Q: A phenylalanine followed by two acidic residues marks the site on this target, a KTSC domain-containing protein from Pseudomonadota.

The target is: MATVEKSRWQAATELLSREIHGQPARLEVASLRIGDQIEAEWSPLRGITYDPKDDLFEFQFEDVDHLVRHPRTFAVREREGLADSLAVVDDEGAEHIVQFREPFPLPPTPV

The starting 80-residue minibinder is: SLEEEKQALLDFLDEVPEEYRSALYFFIDFVYNIELGNTSVELRFTKKGRKLMREYFEKYKDSDNPNYKELKRLFDKYLG

How are edits judged?

A: Each round is compared with the parent, the best design so far. All structures and binding outcomes are computed predictions, not measurements.

Q: Is the binder worse after Ser22Lys/Thr46Asn?

A: Yes, it is predicted to bind far worse. In the parent, helical Ser22 hydrogen-bonds to target Ser43 and Asp63, while loop residue Thr46 holds the backbone of target Glu62 and Asp63. The variant cannot be placed reliably, and either edit could be responsible.

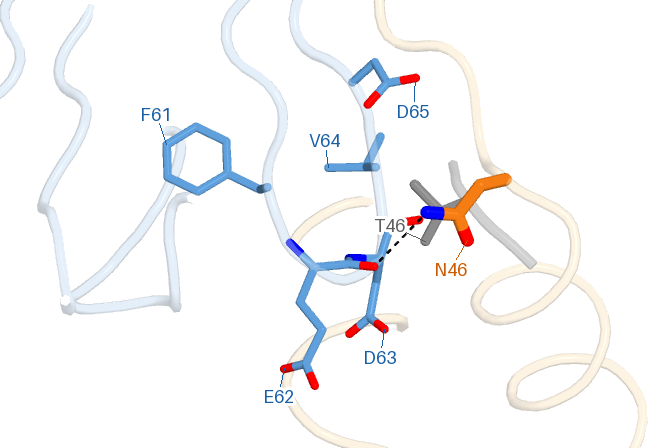
Thr46Asn beside target Phe61 to Asp65, with the old side chain gray, the new orange and the target blue. Throughout, dashed lines are the polar contacts of just the one model drawn; the discussion ignores those that don't recur across predictions.

Q: Up, down or flat: how does Arg21Met/Leu43Ala affect binding?

A: Flat, in the model. Methionine rests against target Glu41 as arginine does. On the binder's strand, alanine gives up most of leucine's packing against target Val64 and His66, though new contacts elsewhere may compensate.

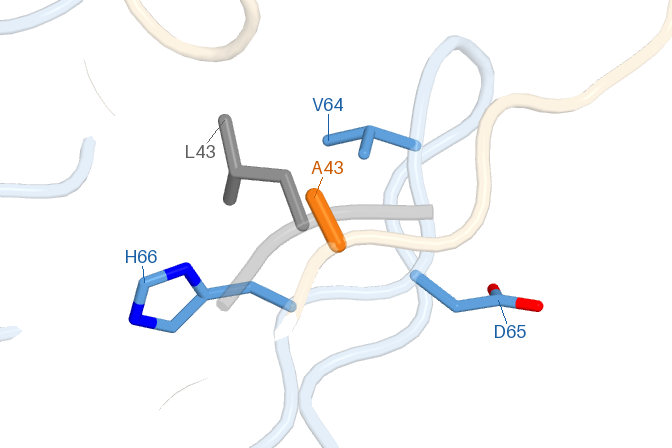
Leu43Ala beside target Val64, Asp65 and His66.

Q: Would Asp64Ser make binding worse or better?

A: Neither, by prediction. This binder loop position has no lasting target contact with either side chain, although the pose shifts.

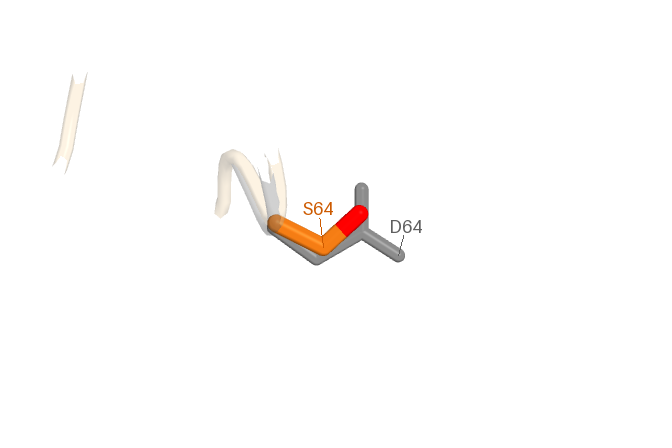
Asp64Ser, with the old binder overlaid on the new pose.

Q: Does Thr39Pro bind worse than the parent?

A: Yes, modelled binding is worse. The binder loop trades a hydrogen bond to target Glu92 for simple packing, consistent with proline having no donor to offer.

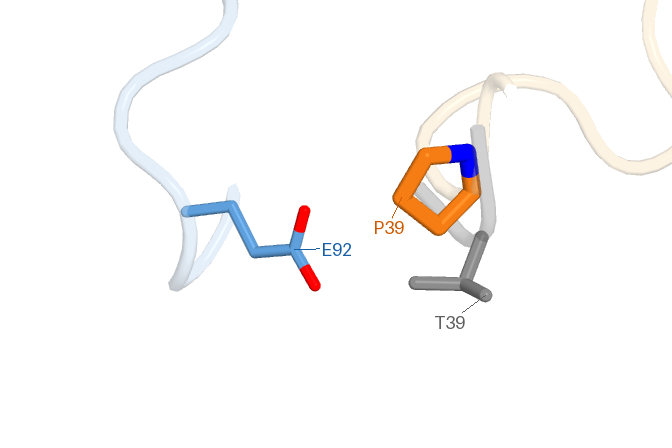
Thr39Pro beside target Glu92.

Q: Is binding up, down or flat with Leu36Thr/Lys47Glu?

A: Flat, as computed. Where leucine only grazes target Arg33, binder Thr36 bonds to it through its backbone and also meets target Ile34, without evident benefit. Binder position 47 stays out of contact.

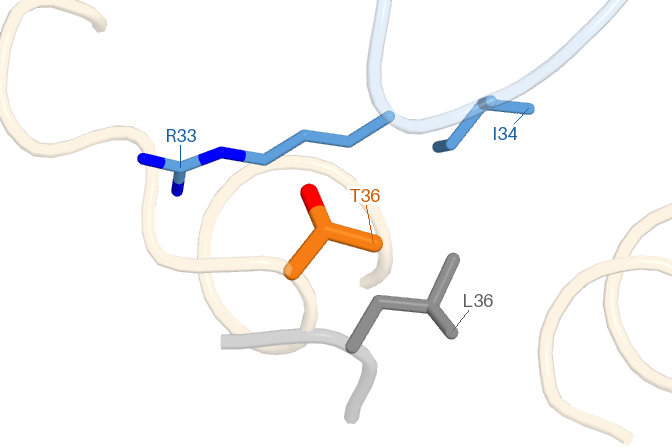
Leu36Thr beside target Arg33 and Ile34.

Q: Hypothetically, is Phe26Tyr/Thr46His worse or better?

A: Far worse in the prediction, with no dependable pose. The parent's Phe26 lies against target Phe61, Asp63 and Val64. A hydroxyl may suit that largely greasy patch poorly, or histidine may disrupt binder Thr46's hydrogen bonds.

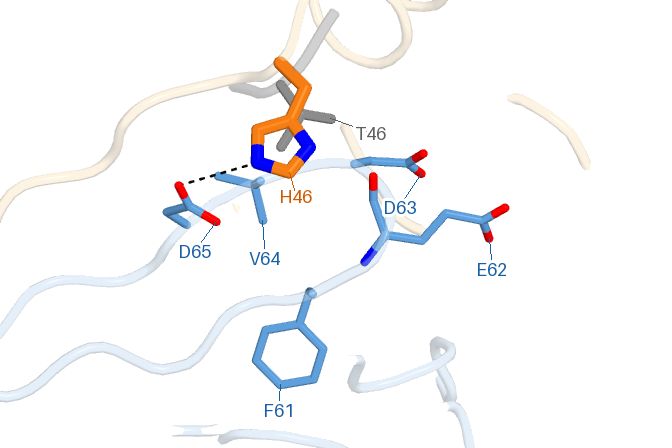
Thr46His beside target Phe61 to Asp65.

Q: Is the binder worse after Phe26Asp/Glu42Asp?

A: Yes, predicted binding is far worse, and its placement is uncertain. One edit puts a charge where the binder's ring packs. The other shortens binder Glu42, which pairs backbones with target Leu67 and forms a salt bridge to target Arg69. Their effects cannot be separated.

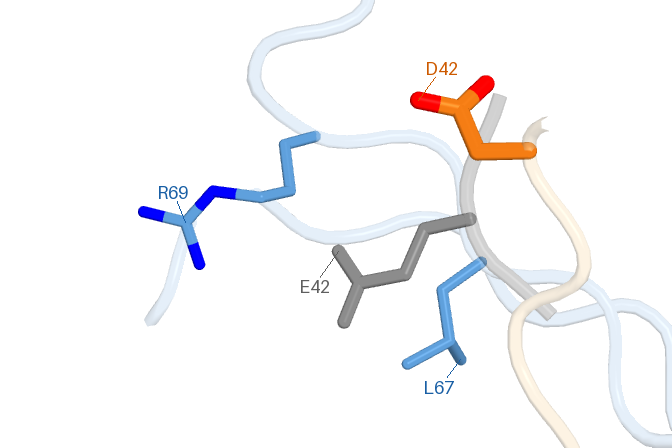
Glu42Asp beside target Leu67 and Arg69.

Q: Up, down or flat for Thr39Tyr/Leu43Phe?

A: Down, the model says. Tyrosine loses threonine's hydrogen bond to target Glu92, while phenylalanine keeps leucine's packing on target Val64 and His66. Binder Ser40 also loses its bond to target Asp90, so a loosened loop may contribute.

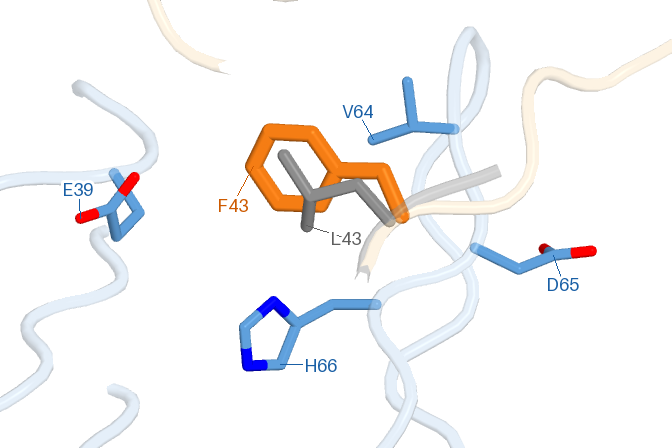
Leu43Phe beside target Glu39, Val64 and His66.

Q: Would Tyr25His/Asp29Ser be worse or better?

A: Better, by prediction, and it becomes the parent. On the binder's second helix, Tyr25 lies against target Ala40 and Glu41; histidine keeps the former contact and bonds to target Ile38's backbone. Binder Asp29 has no steady partner, whereas serine bonds to target Glu39's backbone, and binder Asn33 now reaches that glutamate too. Removing a negative charge beside this acidic strand plausibly helps, but neither edit is tested alone.

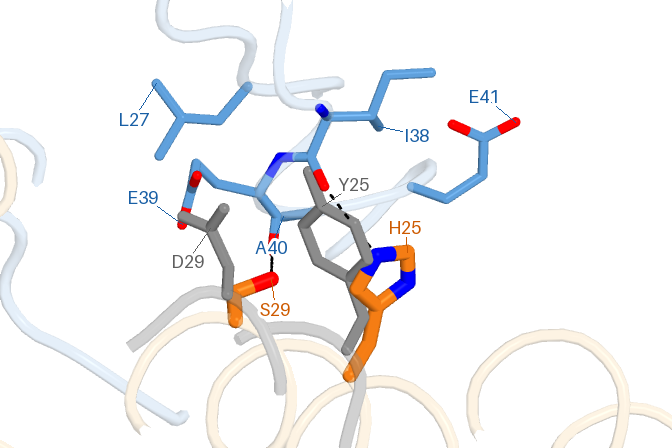
Tyr25His/Asp29Ser beside target Leu27 and Ile38 to Glu41.

Q: Is Lys6Leu/Ser40Asn worse than this new parent?

A: No, it is expected to bind about the same. Leucine forfeits lysine's hydrogen bond to target Gln37. Serine bonds to target Asp90 and Glu92, whereas asparagine bonds to target Asp90 and Asp91 and pairs backbones with target Arg69. Gains and losses may cancel.

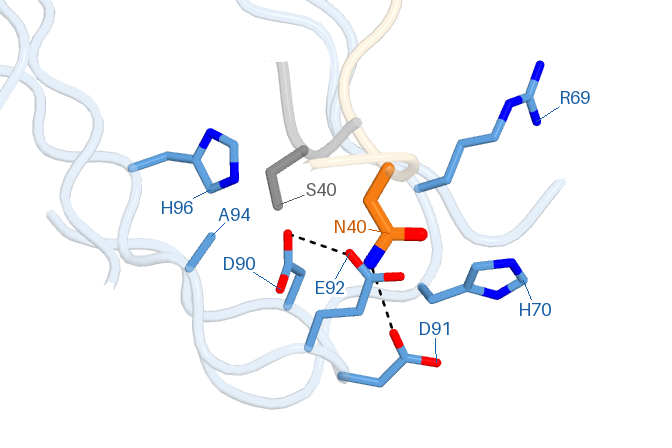
Ser40Asn beside target Arg69, His70 and Asp90 to Glu92.

Q: Does Phe26Trp send binding up, down or nowhere?

A: Predicted binding stays flat. Tryptophan retains phenylalanine's packing, reaches target Leu27 and hydrogen-bonds to target Ser43. The patch seems to accept a larger ring without rewarding it.

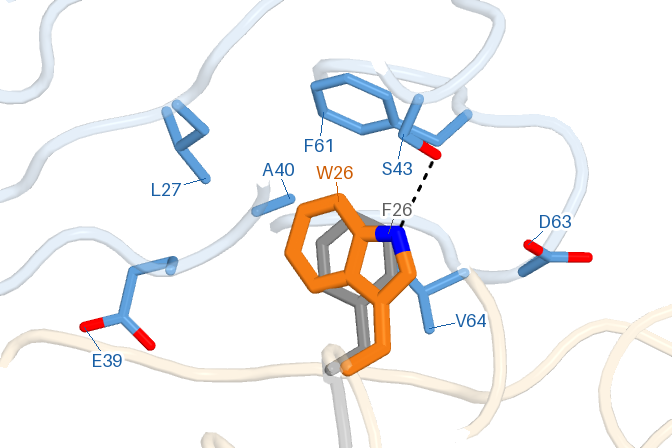
Phe26Trp beside target Leu27, Ser43, Phe61 and Val64.

Q: Would Phe27Leu/Leu43Gln make binding worse or better?

A: Better in the model, so both edits carry forward. Binder Leu43 touches only target Val64 in this parent; glutamine keeps that and adds packing and a hydrogen bond to target His66. A neutral amide seems suited to this partly polar spot. Binder position 27 makes no steady contact either way, but could contribute indirectly.

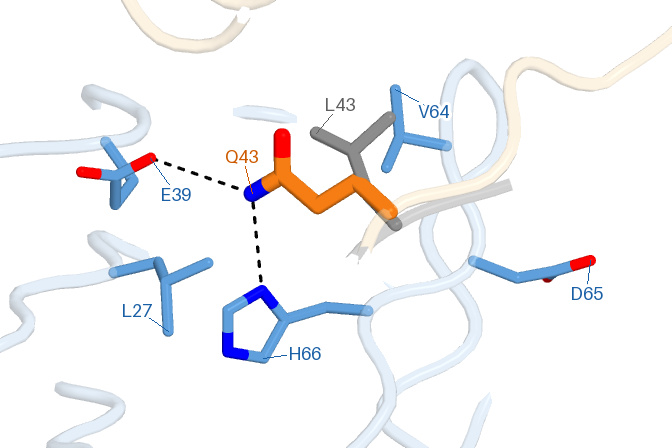
Leu43Gln beside target Glu39, Val64 and His66.

Q: Is the binder worse after Ser40Glu/Gln43Glu?

A: Yes, far worse, as computed. Binder Glu40 exchanges serine's bonds to target Asp90 and Glu92 for a salt bridge to target Arg33, yet remains near Glu92. Binder Glu43 still bonds to target His66, but sits close to target Glu39. Repulsion at either place could explain the drop.

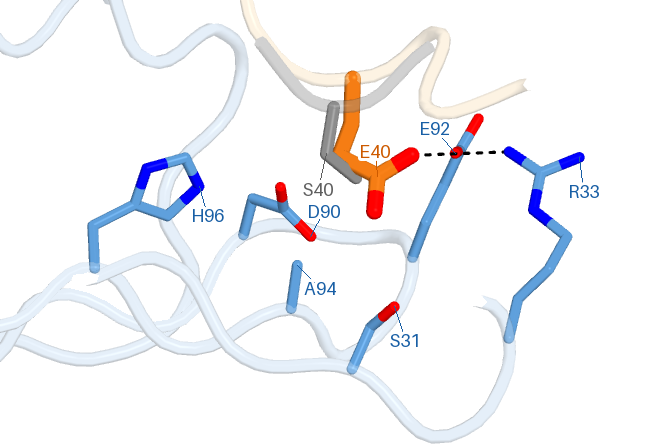
Ser40Glu beside target Arg33, Asp90 and Glu92.

Q: Up, down or flat for Ser40Glu alone?

A: Up, by prediction, making this the parent. In place of serine's hydrogen bonds, glutamate bridges to target Arg33 and lies against target Ile34 and Ala94. The previous variant differs only by Gln43Glu, which pins that loss on the second acid, probably through repulsion from target Glu39.

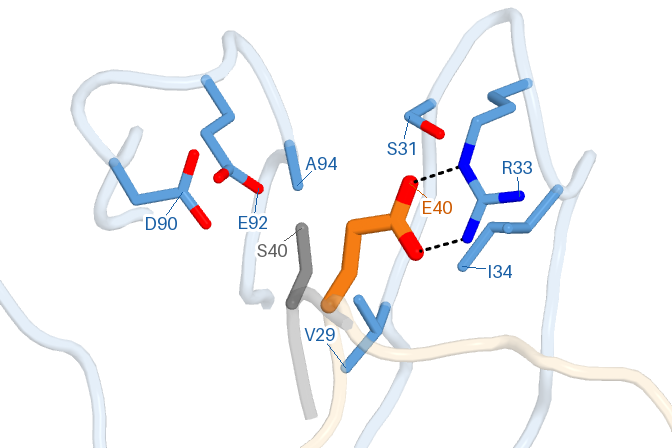
Ser40Glu beside target Arg33, Ile34 and Ala94.

Q: Hypothetically, is Gly37Ala worse or better?

A: Far worse in the model, which finds no convincing pose. The parent's Gly37 bonds through its backbone to target Arg33. Glycine permits backbone angles that alanine resists, and this loop may need them.

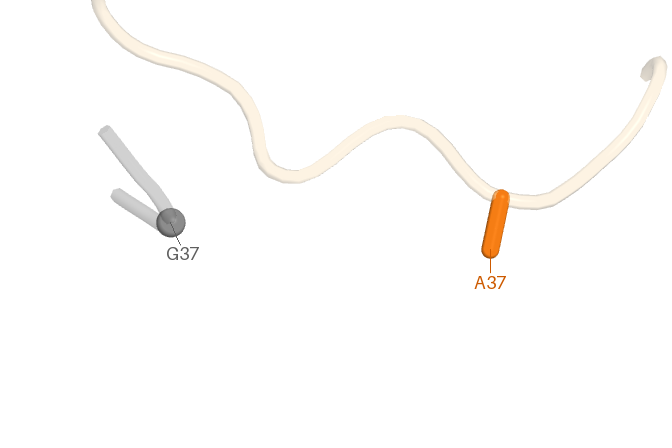
Gly37Ala, with the variant overlaid on the parent's pose.

Q: Does Glu40Tyr/Gln43His bind worse than the parent?

A: Yes, it is predicted to be far worse. Tyrosine touches target Arg33, Ile34 and Ala94 but cannot form the salt bridge. Histidine keeps the bond to target His66 and adds contact with target Glu39. The lost charge pair is a plausible cause, though histidine may share the blame.

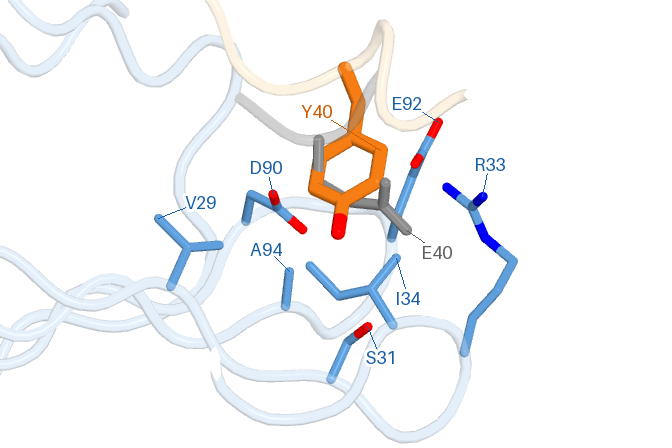
Glu40Tyr beside target Arg33, Ile34 and Ala94.

Q: Is binding up, down or flat with Glu40Asp/Gly49Ser?

A: Sharply down, as modelled. Aspartate keeps the charge but loses glutamate's contacts, apparently falling short of target Arg33, which binder Gly37 also releases. Binder Ser49 bonds to the backbone of target Asp63, a residue glycine only brushes, but its own effect is unknown.

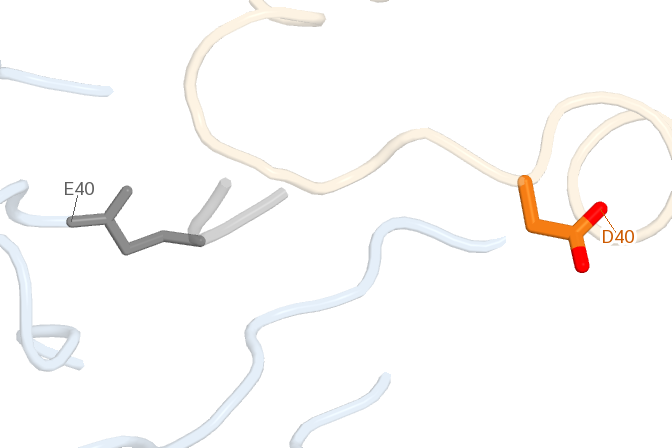
Glu40Asp, with the old binder overlaid on the new pose.

Q: Would Ser29Asn be worse or better?

A: Neither, the prediction says. Asparagine keeps serine's bond to target Glu39's backbone and adds one to target Ile38's, while binder His25 loses contact with target Ala40. Either neutral polar residue seems to serve.

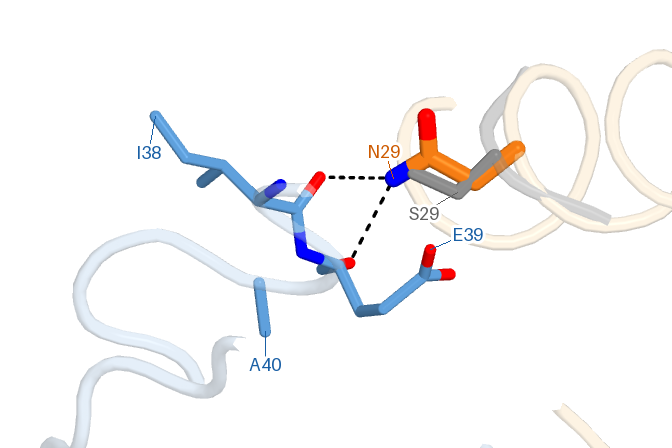
Ser29Asn beside target Ile38, Glu39 and Ala40.

Q: Is the binder worse after Ala23Arg/Lys48Asn?

A: Yes, computed binding is far worse. Alanine simply rests on target Asp63, while arginine forms salt bridges with it and target Glu62. Asparagine swaps lysine's bridge to that glutamate for a hydrogen bond to the aspartate. Binder Ser22 and Gly37 lose bonds to target Ser43 and Arg33, suggesting that the wider fit suffers.

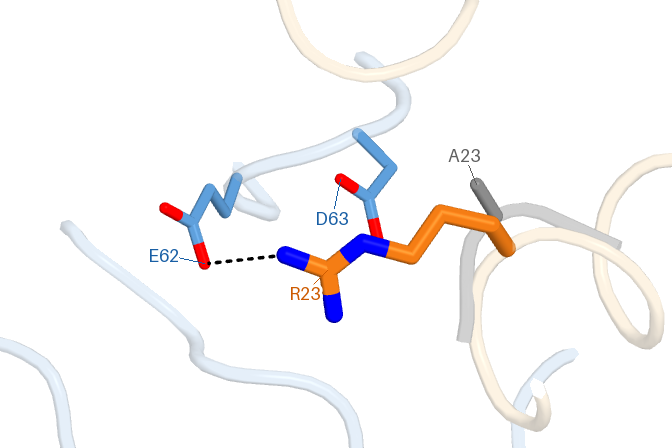
Ala23Arg beside target Glu62 and Asp63.

Q: Which design is best overall?

A: The one carrying Tyr25His/Phe27Leu/Asp29Ser/Ser40Glu/Leu43Gln. It is predicted to bind far better than the start, with a confidently modelled interface.

Its sequence is: SLEEEKQALLDFLDEVPEEYRSALHFLISFVYNIELGNTEVEQRFTKKGRKLMREYFEKYKDSDNPNYKELKRLFDKYLG

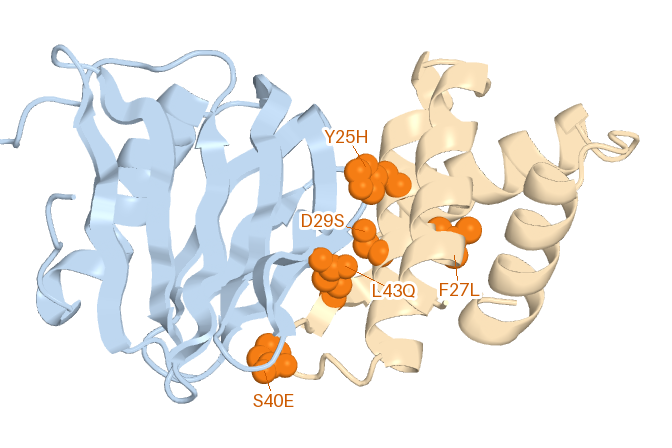
The final complex, with the target pale blue, the binder pale orange and changed side chains as orange spheres.

Q: What does this target want from a binder?

A: The predictions favor a binder whose Glu42, Arg44 and Thr46 pair backbones with target Leu67, Asp65 and Asp63, supported by a salt bridge from binder Lys48 to target Glu62. On the binder's second helix, they favor phenylalanine or tryptophan at 26 against target Phe61 and Val64, and histidine at 25 together with serine or asparagine at 29. The binder's loop does best with glycine at 37 and glutamate at 40, both engaging target Arg33. Neutral Gln43, introduced alongside binder Leu27, complements target His66.

They disfavor an acid at binder position 43, alanine at 37 and proline at 39. Replacing binder Thr46 or Glu40 also looks risky, although that evidence comes only from paired edits.